# Side-chain replacements in a minibinder against a bacterial VOC domain-containing protein

The target is a bacterial VOC domain-containing protein, and the sequence used may represent a single domain of it.

Target sequence: MIEGISAITLGTHDMARAVHFYRSLGFELLYGGEAAAFTSFRAGTGYLNLTAQPDDKHWSWWGRVIFYVADVDGTYERARAADWQPSSTPRDAEWGERYFHLTDPDGHELSFARPLS

The site spans several strands and their adjoining loops. The strands present the aromatic target residues F38 and Y47 among small polar ones such as S40, N49 and T51, while the loops supply Y31, A37 and D56.

The starting design is a helical minibinder of 71 residues that meets this surface with its first two helices and the loop between them.

Starting sequence: RVFTEEELKRILDLAAERVATNSDVDDSFFNQAVEAFLAYIRGNIKRANELLDELAEDHPEDYEPVMEEYQ

The two are predicted to dock like this:
């Protein structure tokens, strides 16, 4: 039985910028930071990690990470206050979630969501 | 054996720095160090030590230089 996602590790070309992005959205820093080669944030029962990559390492679109958050609108307002640009204001989906999308500074696509009930 | 928290963090930091500076480095050593770290911060200390023992056994060519820098 699959019990959950233990961790997602994302590459970054600029650890300071990436750490700033996730911290501005309310992610709890557990290890590393702006000057580190490896950073770990708490993501519920799992972890969101960042690993520094050399400038000649490239990646392309690979999918989307969806984070459940307690307050979707509050997370959206944090993003706007830090001058990040979600693709739209939060919306209620036909499948029963409130959500918005946001791309991180390294091009990784994210969603922040919560079930409506 | 029993690793200290400081040894684990040094192993992880140095592994990550190698990946950060060379796009050709195989990342299996780094990935094993991350697994040990995650076990450790979850409180699974025995499992973290087992993973670090496996890392040293599976990657002696990477492990030995890392531990020399730690010393």
């Amino acid at each position: 039985m699959i019990e959950g996602i233990s961790a997602i590790t994302l590459g970054t070309h600029d650890m300071a910028r990436a750490v700033h992005f996730y911290r501005s959205l309310g992610f709890e820093l557990l290890y590393g930071g702006e000057a580190a080669a490896f950073t770990s944030f708490r993501a519920g029962t799992g972890y969101l990690n960042l690993t520094a990559q050399p400038d000649d390492k490239h990646w392309s679109w690979w999918g989307r990470v969806i984070f459940y958050v307690a307050d979707v609108d509050g997370t959206y307002e944090r993003a706007r206050a830090a001058d990040w640009q979600p693709s739209s204001t939060p919306r209620d989906a036909e499948w029963g979630e409130r959500y918005f999308h946001l791309t991180d500074p390294d091009g990784h696509e994210l969603s922040f969501a919560r079930p409506l009930s | 054996r029993v690793f200290t928290e400081e040894e684990l963090k040094r192993i992880l930091d140095l592994a990550a720095e190698r990946v950060a500076t060379n796009s050709d480095v195989d990342d299996s050593f780094f990935n094993q160090a991350v697994e040990a770290f995650l076990a450790y911060i979850r409180g699974n200390i025995k499992r973290a030590n087992e993973l670090l023992d496996e890392l040293a056994e599976d990657h002696p060519e990477d492990y030995e230089p890392v531990m020399e820098e730690y010393q």

All structures and outcomes here are computed predictions, and none is an experimental measurement. Each step makes one replacement in the incumbent, the best design so far, and compares the variant with it.

## Step 1: I41L

The I41L variant's affinity for the target is estimated to be close to that of the incumbent. Binder position 41, in helix 2, rests against target Y47 with either isoleucine or leucine, so this contact seems indifferent to where the aliphatic chain branches. The starting design remains the incumbent.

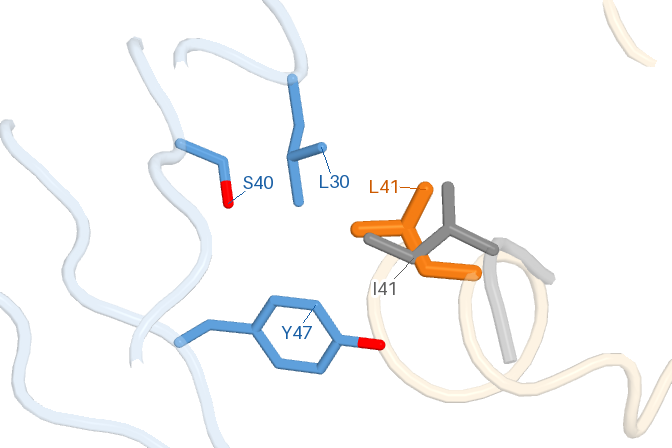
I41L is shown with target L30, S40 and Y47, with the old side chain in gray, the new one in orange and target residues in blue. In every panel, a dashed line is a polar contact in that particular model; a bond that most other predictions lack is treated as absent in the text.

## Step 2: V34F

One would expect the V34F variant to bind more weakly than the incumbent. In helix 2, valine touches target F38, whereas phenylalanine also reaches target T9 and N49, and binder Y40 gains target Y31. However, binder L12 loses target Y31 and F38, and binder A16 loses target F38. The larger ring may win its contacts by displacing helix 1, and V34 is retained.

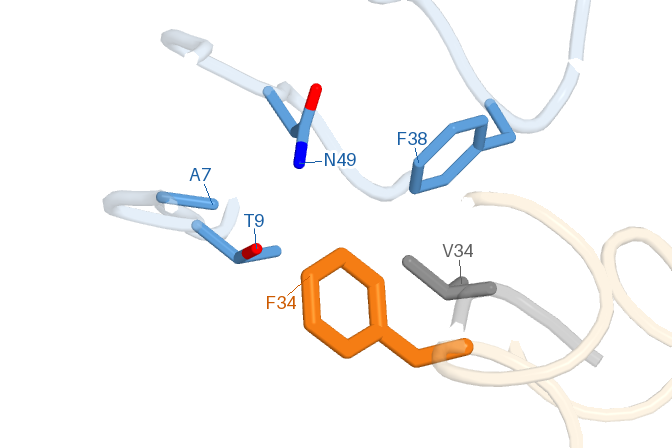
V34F is shown with target A7, T9, F38 and N49.

## Step 3: L12M

After L12M, the binder is predicted to lose affinity relative to the incumbent. Leucine at this helix 1 position lies against target Y31 and F38, but methionine keeps only the latter. The branched leucine probably fits beside these rings better than a linear chain, and it stays.

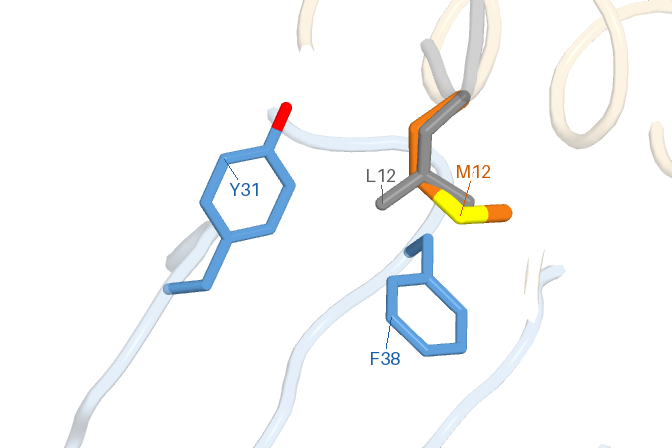
L12M is shown with target Y31 and F38.

## Step 4: D13T

The affinity of the D13T variant is estimated to be far lower than the incumbent's. Both side chains hydrogen-bond from helix 1 to target Y31, and the only contact lost is between binder A16 and target F38. These contacts do not account for so large a decline, although aspartate's charge or geometry may matter. D13 is kept.

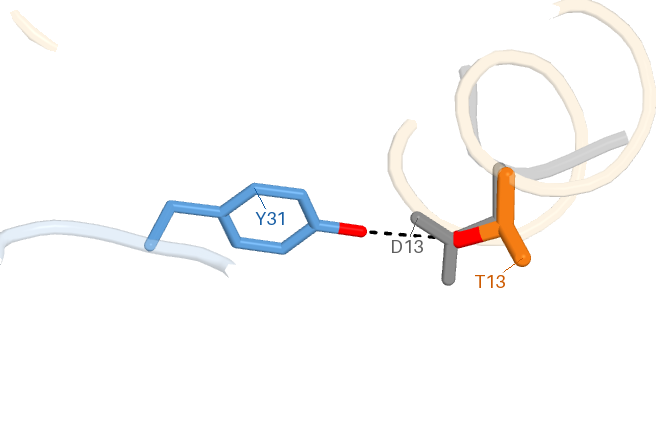
D13T is shown with target Y31.

## Step 5: L12K

The L12K variant is expected to bind much more weakly than the incumbent. Leucine nestles against target Y31 and F38, whereas the lysine variant cannot be placed reliably on the target, leaving its contacts unknown. A plausible cause is the cost of partly burying a charge against these rings. The replacement is discarded.

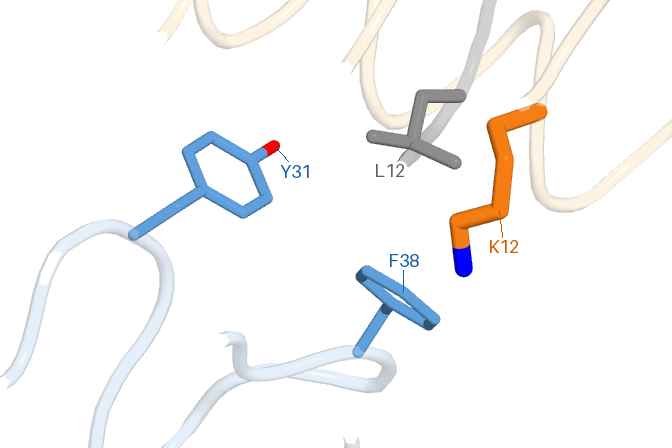
L12K is shown with target Y31 and F38.

## Step 6: D13M

After D13M, the binder shows a computed loss in affinity relative to the incumbent. Methionine trades the hydrogen bond to target Y31 for packing against target Y31, A36 and A37. Binder E17, L38 and Y40 gain target A7-side and loop contacts: E17 with A37, L38 with A7 and Y40 with Y31. Meanwhile, binder L12 leaves target Y31 and F38, and binder A16 leaves target F38. The added packing apparently fails to repay these losses, and D13 stays.

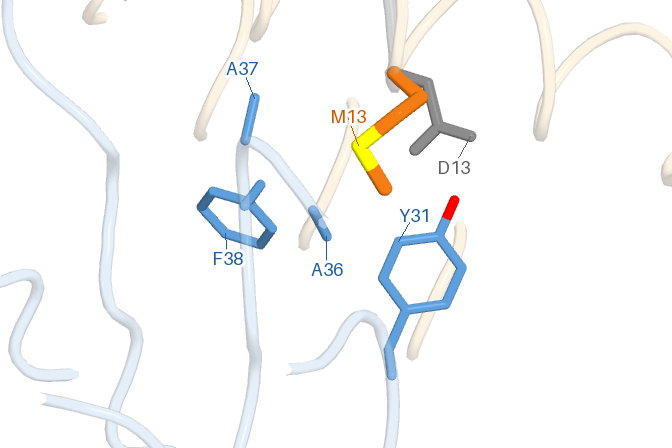
D13M is shown with target Y31, A36, A37 and F38.

## Step 7: L12R

The L12R variant's affinity is estimated to be far below that of the incumbent. As with lysine, no dependable binding arrangement emerges to replace leucine's contacts with target Y31 and F38. Both cationic residues fare worse than methionine, which suggests that charge adds a penalty beyond poor shape. The incumbent is unchanged.

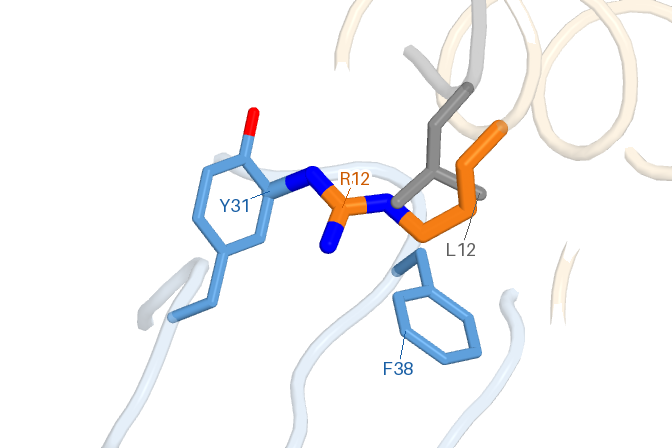
L12R is shown with target Y31 and F38.

## Step 8: F30M

One would expect the F30M variant to bind more tightly than the incumbent. Phenylalanine at this helix 2 position touches target F38 and T51. Methionine keeps the T51 contact, and binder E17 now meets target A37. The direct contacts alone do not explain the gain, but a slimmer, flexible side chain may let the helices settle more favorably. F30M is carried forward in the new incumbent.

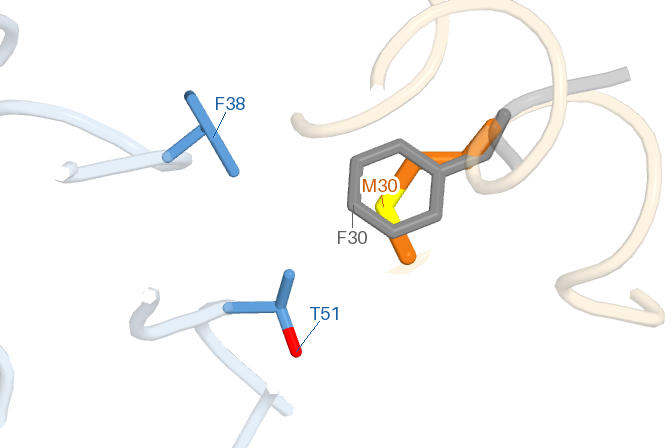
F30M is shown with target F38 and T51.

## Step 9: A56G

After A56G, the binder is predicted to match the incumbent in affinity. Binder position 56 lies in helix 3 and makes no persistent contact with the target as either residue. Glycine generally destabilizes helices, but no such cost is evident in this comparison. The alanine remains.

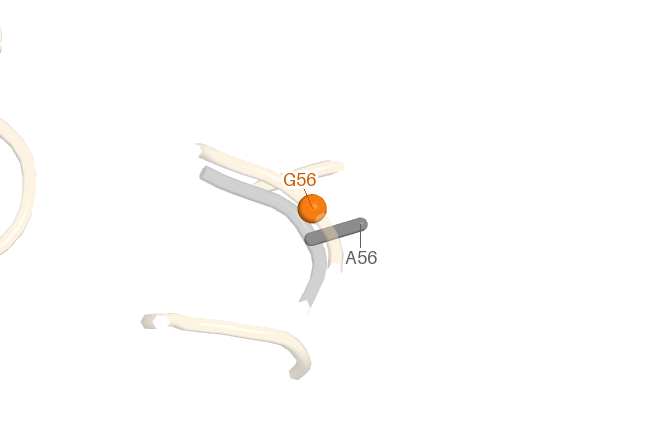
A56G is shown with no target residue near enough to be drawn.

## Step 10: F37R

The F37R variant's affinity is estimated to be lower than that of the incumbent. Arginine preserves this helix 2 position's packing with target Y31 and F38 and adds a hydrogen bond to Y31. Binder S23 gains target P54, binder I41 gains target Y31, and binder D27 forms a salt bridge with target K57.

Against this, binder L12, E17 and M30 lose target F38, A37 and T51, respectively. The binder appears to shift, and a charged group may suit the aromatic patch less well than a phenyl ring. F37 is retained.

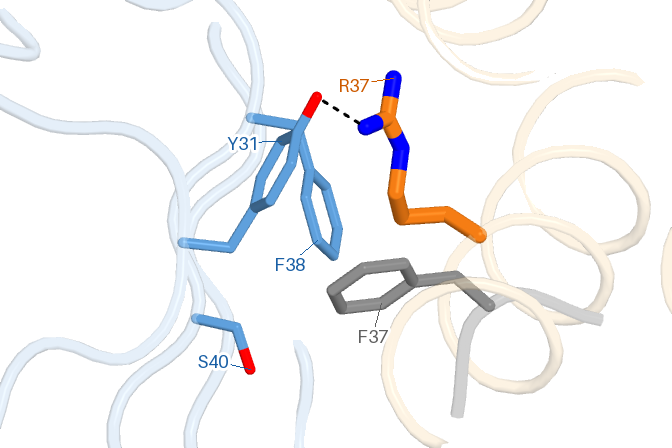
F37R is shown with target Y31, F38 and S40.

## Step 11: L38F

The L38F variant is expected to bind more weakly than the incumbent. The new ring in helix 2 keeps leucine's contact with target Y47 and adds target A7. Binder S23 and Y40 gain target P54 and Y31, respectively, and binder D27 pairs with target K57. Yet binder L12, E17 and M30 lose the same contacts as in the preceding step. A rigid, bulky ring may lever those residues away, and the replacement is not adopted.

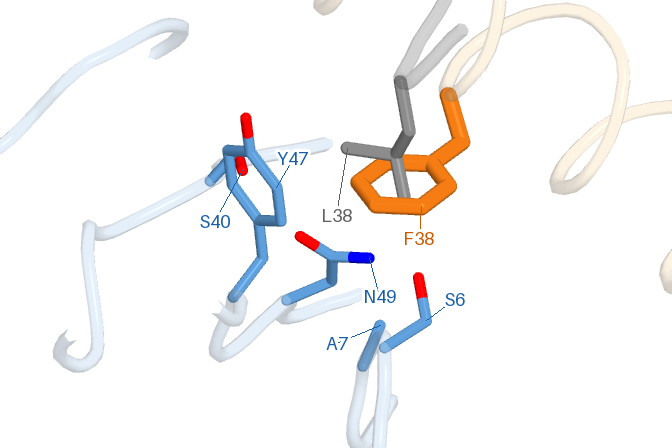
L38F is shown with target S6, A7, S40, Y47 and N49.

## Step 12: L38M

After L38M, the binder shows a predicted gain in affinity over the incumbent. Methionine, like leucine, lies against target Y47. Binder S23 gains target P54, binder Y40 gains target Y31, and binder D27 forms the salt bridge with target K57. Binder L12 loses target F38, binder I41 loses target Y47, and binder R42 loses a hydrogen bond to the backbone of target S6.

The same gains accompany L38F, so they cannot explain the result alone. Here, however, binder E17 and M30 keep their contacts, perhaps because methionine can bend where a ring cannot. L38M joins F30M in the incumbent.

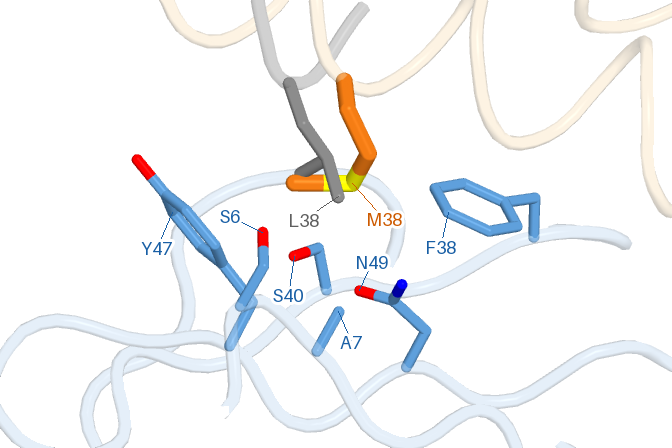
L38M is shown with target S6, A7, F38, S40, Y47 and N49.

## Step 13: Y40I

The Y40I variant's affinity is estimated to be similar to the incumbent's. Isoleucine gives up this helix 2 position's contact with target Y31, while binder I41 regains target Y47. Either the changes offset each other or the tyrosine contributes little. Y40 remains.

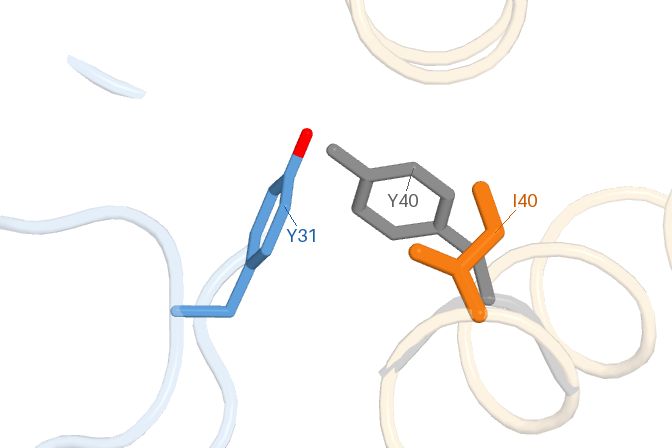
Y40I is shown with target Y31.

## Step 14: F37P

One would expect the F37P variant to bind far more weakly than the incumbent. Proline still touches target F38 but no longer reaches target Y31. The salt bridge from binder D27 to target K57 disappears, as does the contact of binder M30 with target T51. Lacking a backbone amide hydrogen, proline probably distorts helix 2 in addition to removing the ring. The replacement is discarded.

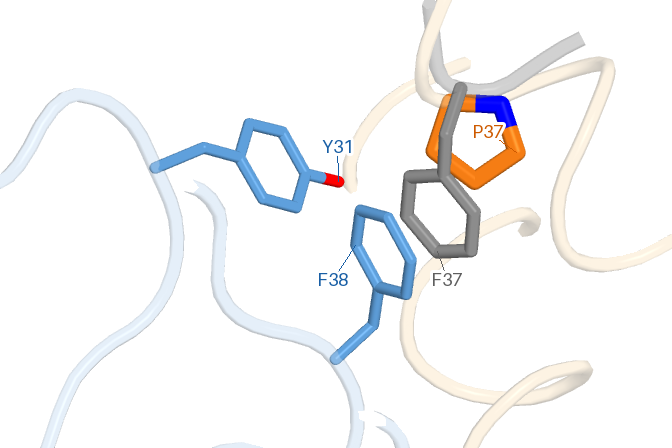
F37P is shown with target Y31 and F38.

## Step 15: S23I

After S23I, the binder's modelled affinity is on a par with the incumbent's. Serine in this binder loop touches target P54 and hydrogen-bonds to target D56, whereas isoleucine lies against target P54, D56 and K57. Broader packing may compensate for the lost hydrogen bond. S23 is kept.

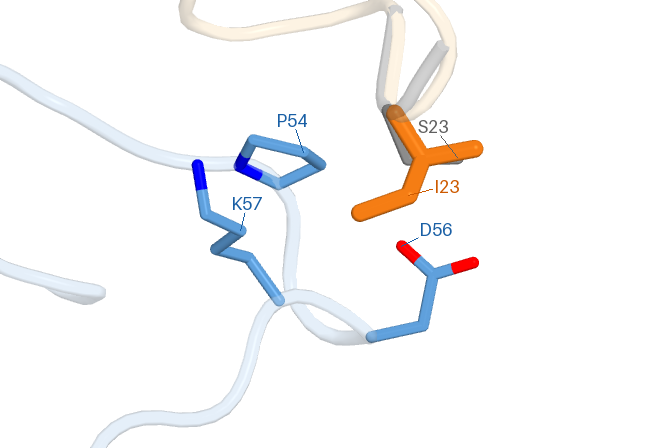
S23I is shown with target P54, D56 and K57.

## Step 16: E17L

The E17L variant's affinity is estimated to be about equal to the incumbent's. Glutamate in helix 1 rests on target A37, which leucine only grazes, and binder S23 loses target P54. Neither contact seems to contribute much, and the incumbent stands.

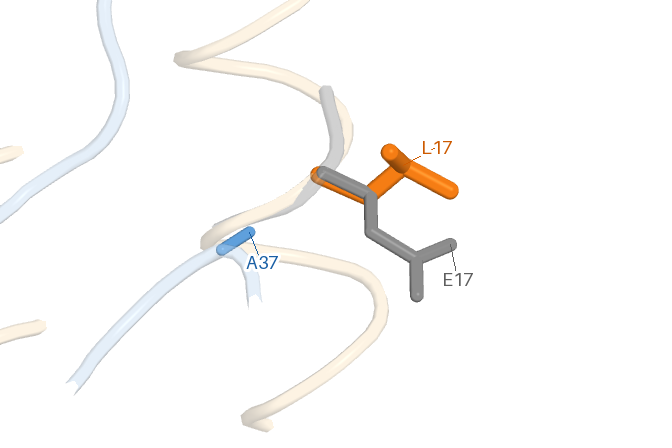
E17L is shown with target A37.

## The final design and what the target favors

The best design overall carries F30M and L38M and is predicted to bind far more tightly than the starting design, with a confidently modelled interface.

Final sequence: RVFTEEELKRILDLAAERVATNSDVDDSFMNQAVEAFMAYIRGNIKRANELLDELAEDHPEDYEPVMEEYQ

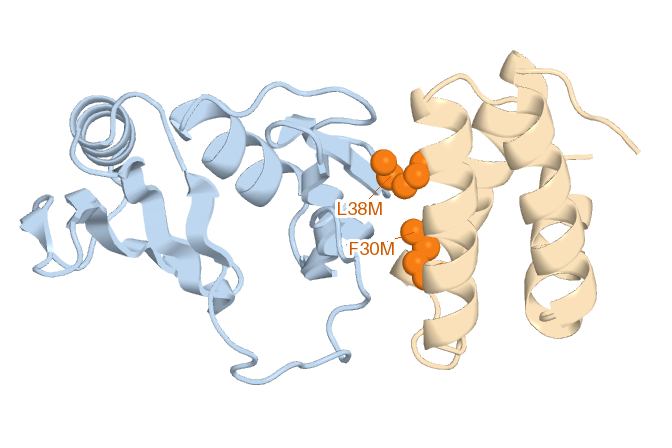
The final complex is shown with the target in pale blue, the binder in pale orange and the side chains that differ from the start as orange spheres.

The predictions favor a binder that covers target Y31, F38 and Y47 with nonpolar side chains of suitable size. In helix 2, this means phenylalanine at position 37 against target Y31 and F38, and compact valine at 34 against target F38. Flexible methionines are preferred at 38, against target Y47, and at 30, which touches both target F38 and T51 in the final complex. In helix 1, aspartate is preferred at 13, where it hydrogen-bonds to target Y31. Leucine is the best residue tried at 12, although those comparisons precede the loss of its contacts in the final design.

Around this core, binder S23 and R42 hydrogen-bond to target D56 and S6, respectively, and binder D27 pairs with target K57. Binder positions 17, 23, 40, 41 and 56 each tolerate the one replacement tried. The predictions disfavor positive charge at binder positions 12 and 37, methionine at 12, threonine or methionine at 13, phenylalanine at 34 or 38, and proline at 37. They also caution against bulky replacements that gain local contacts at the expense of packing elsewhere.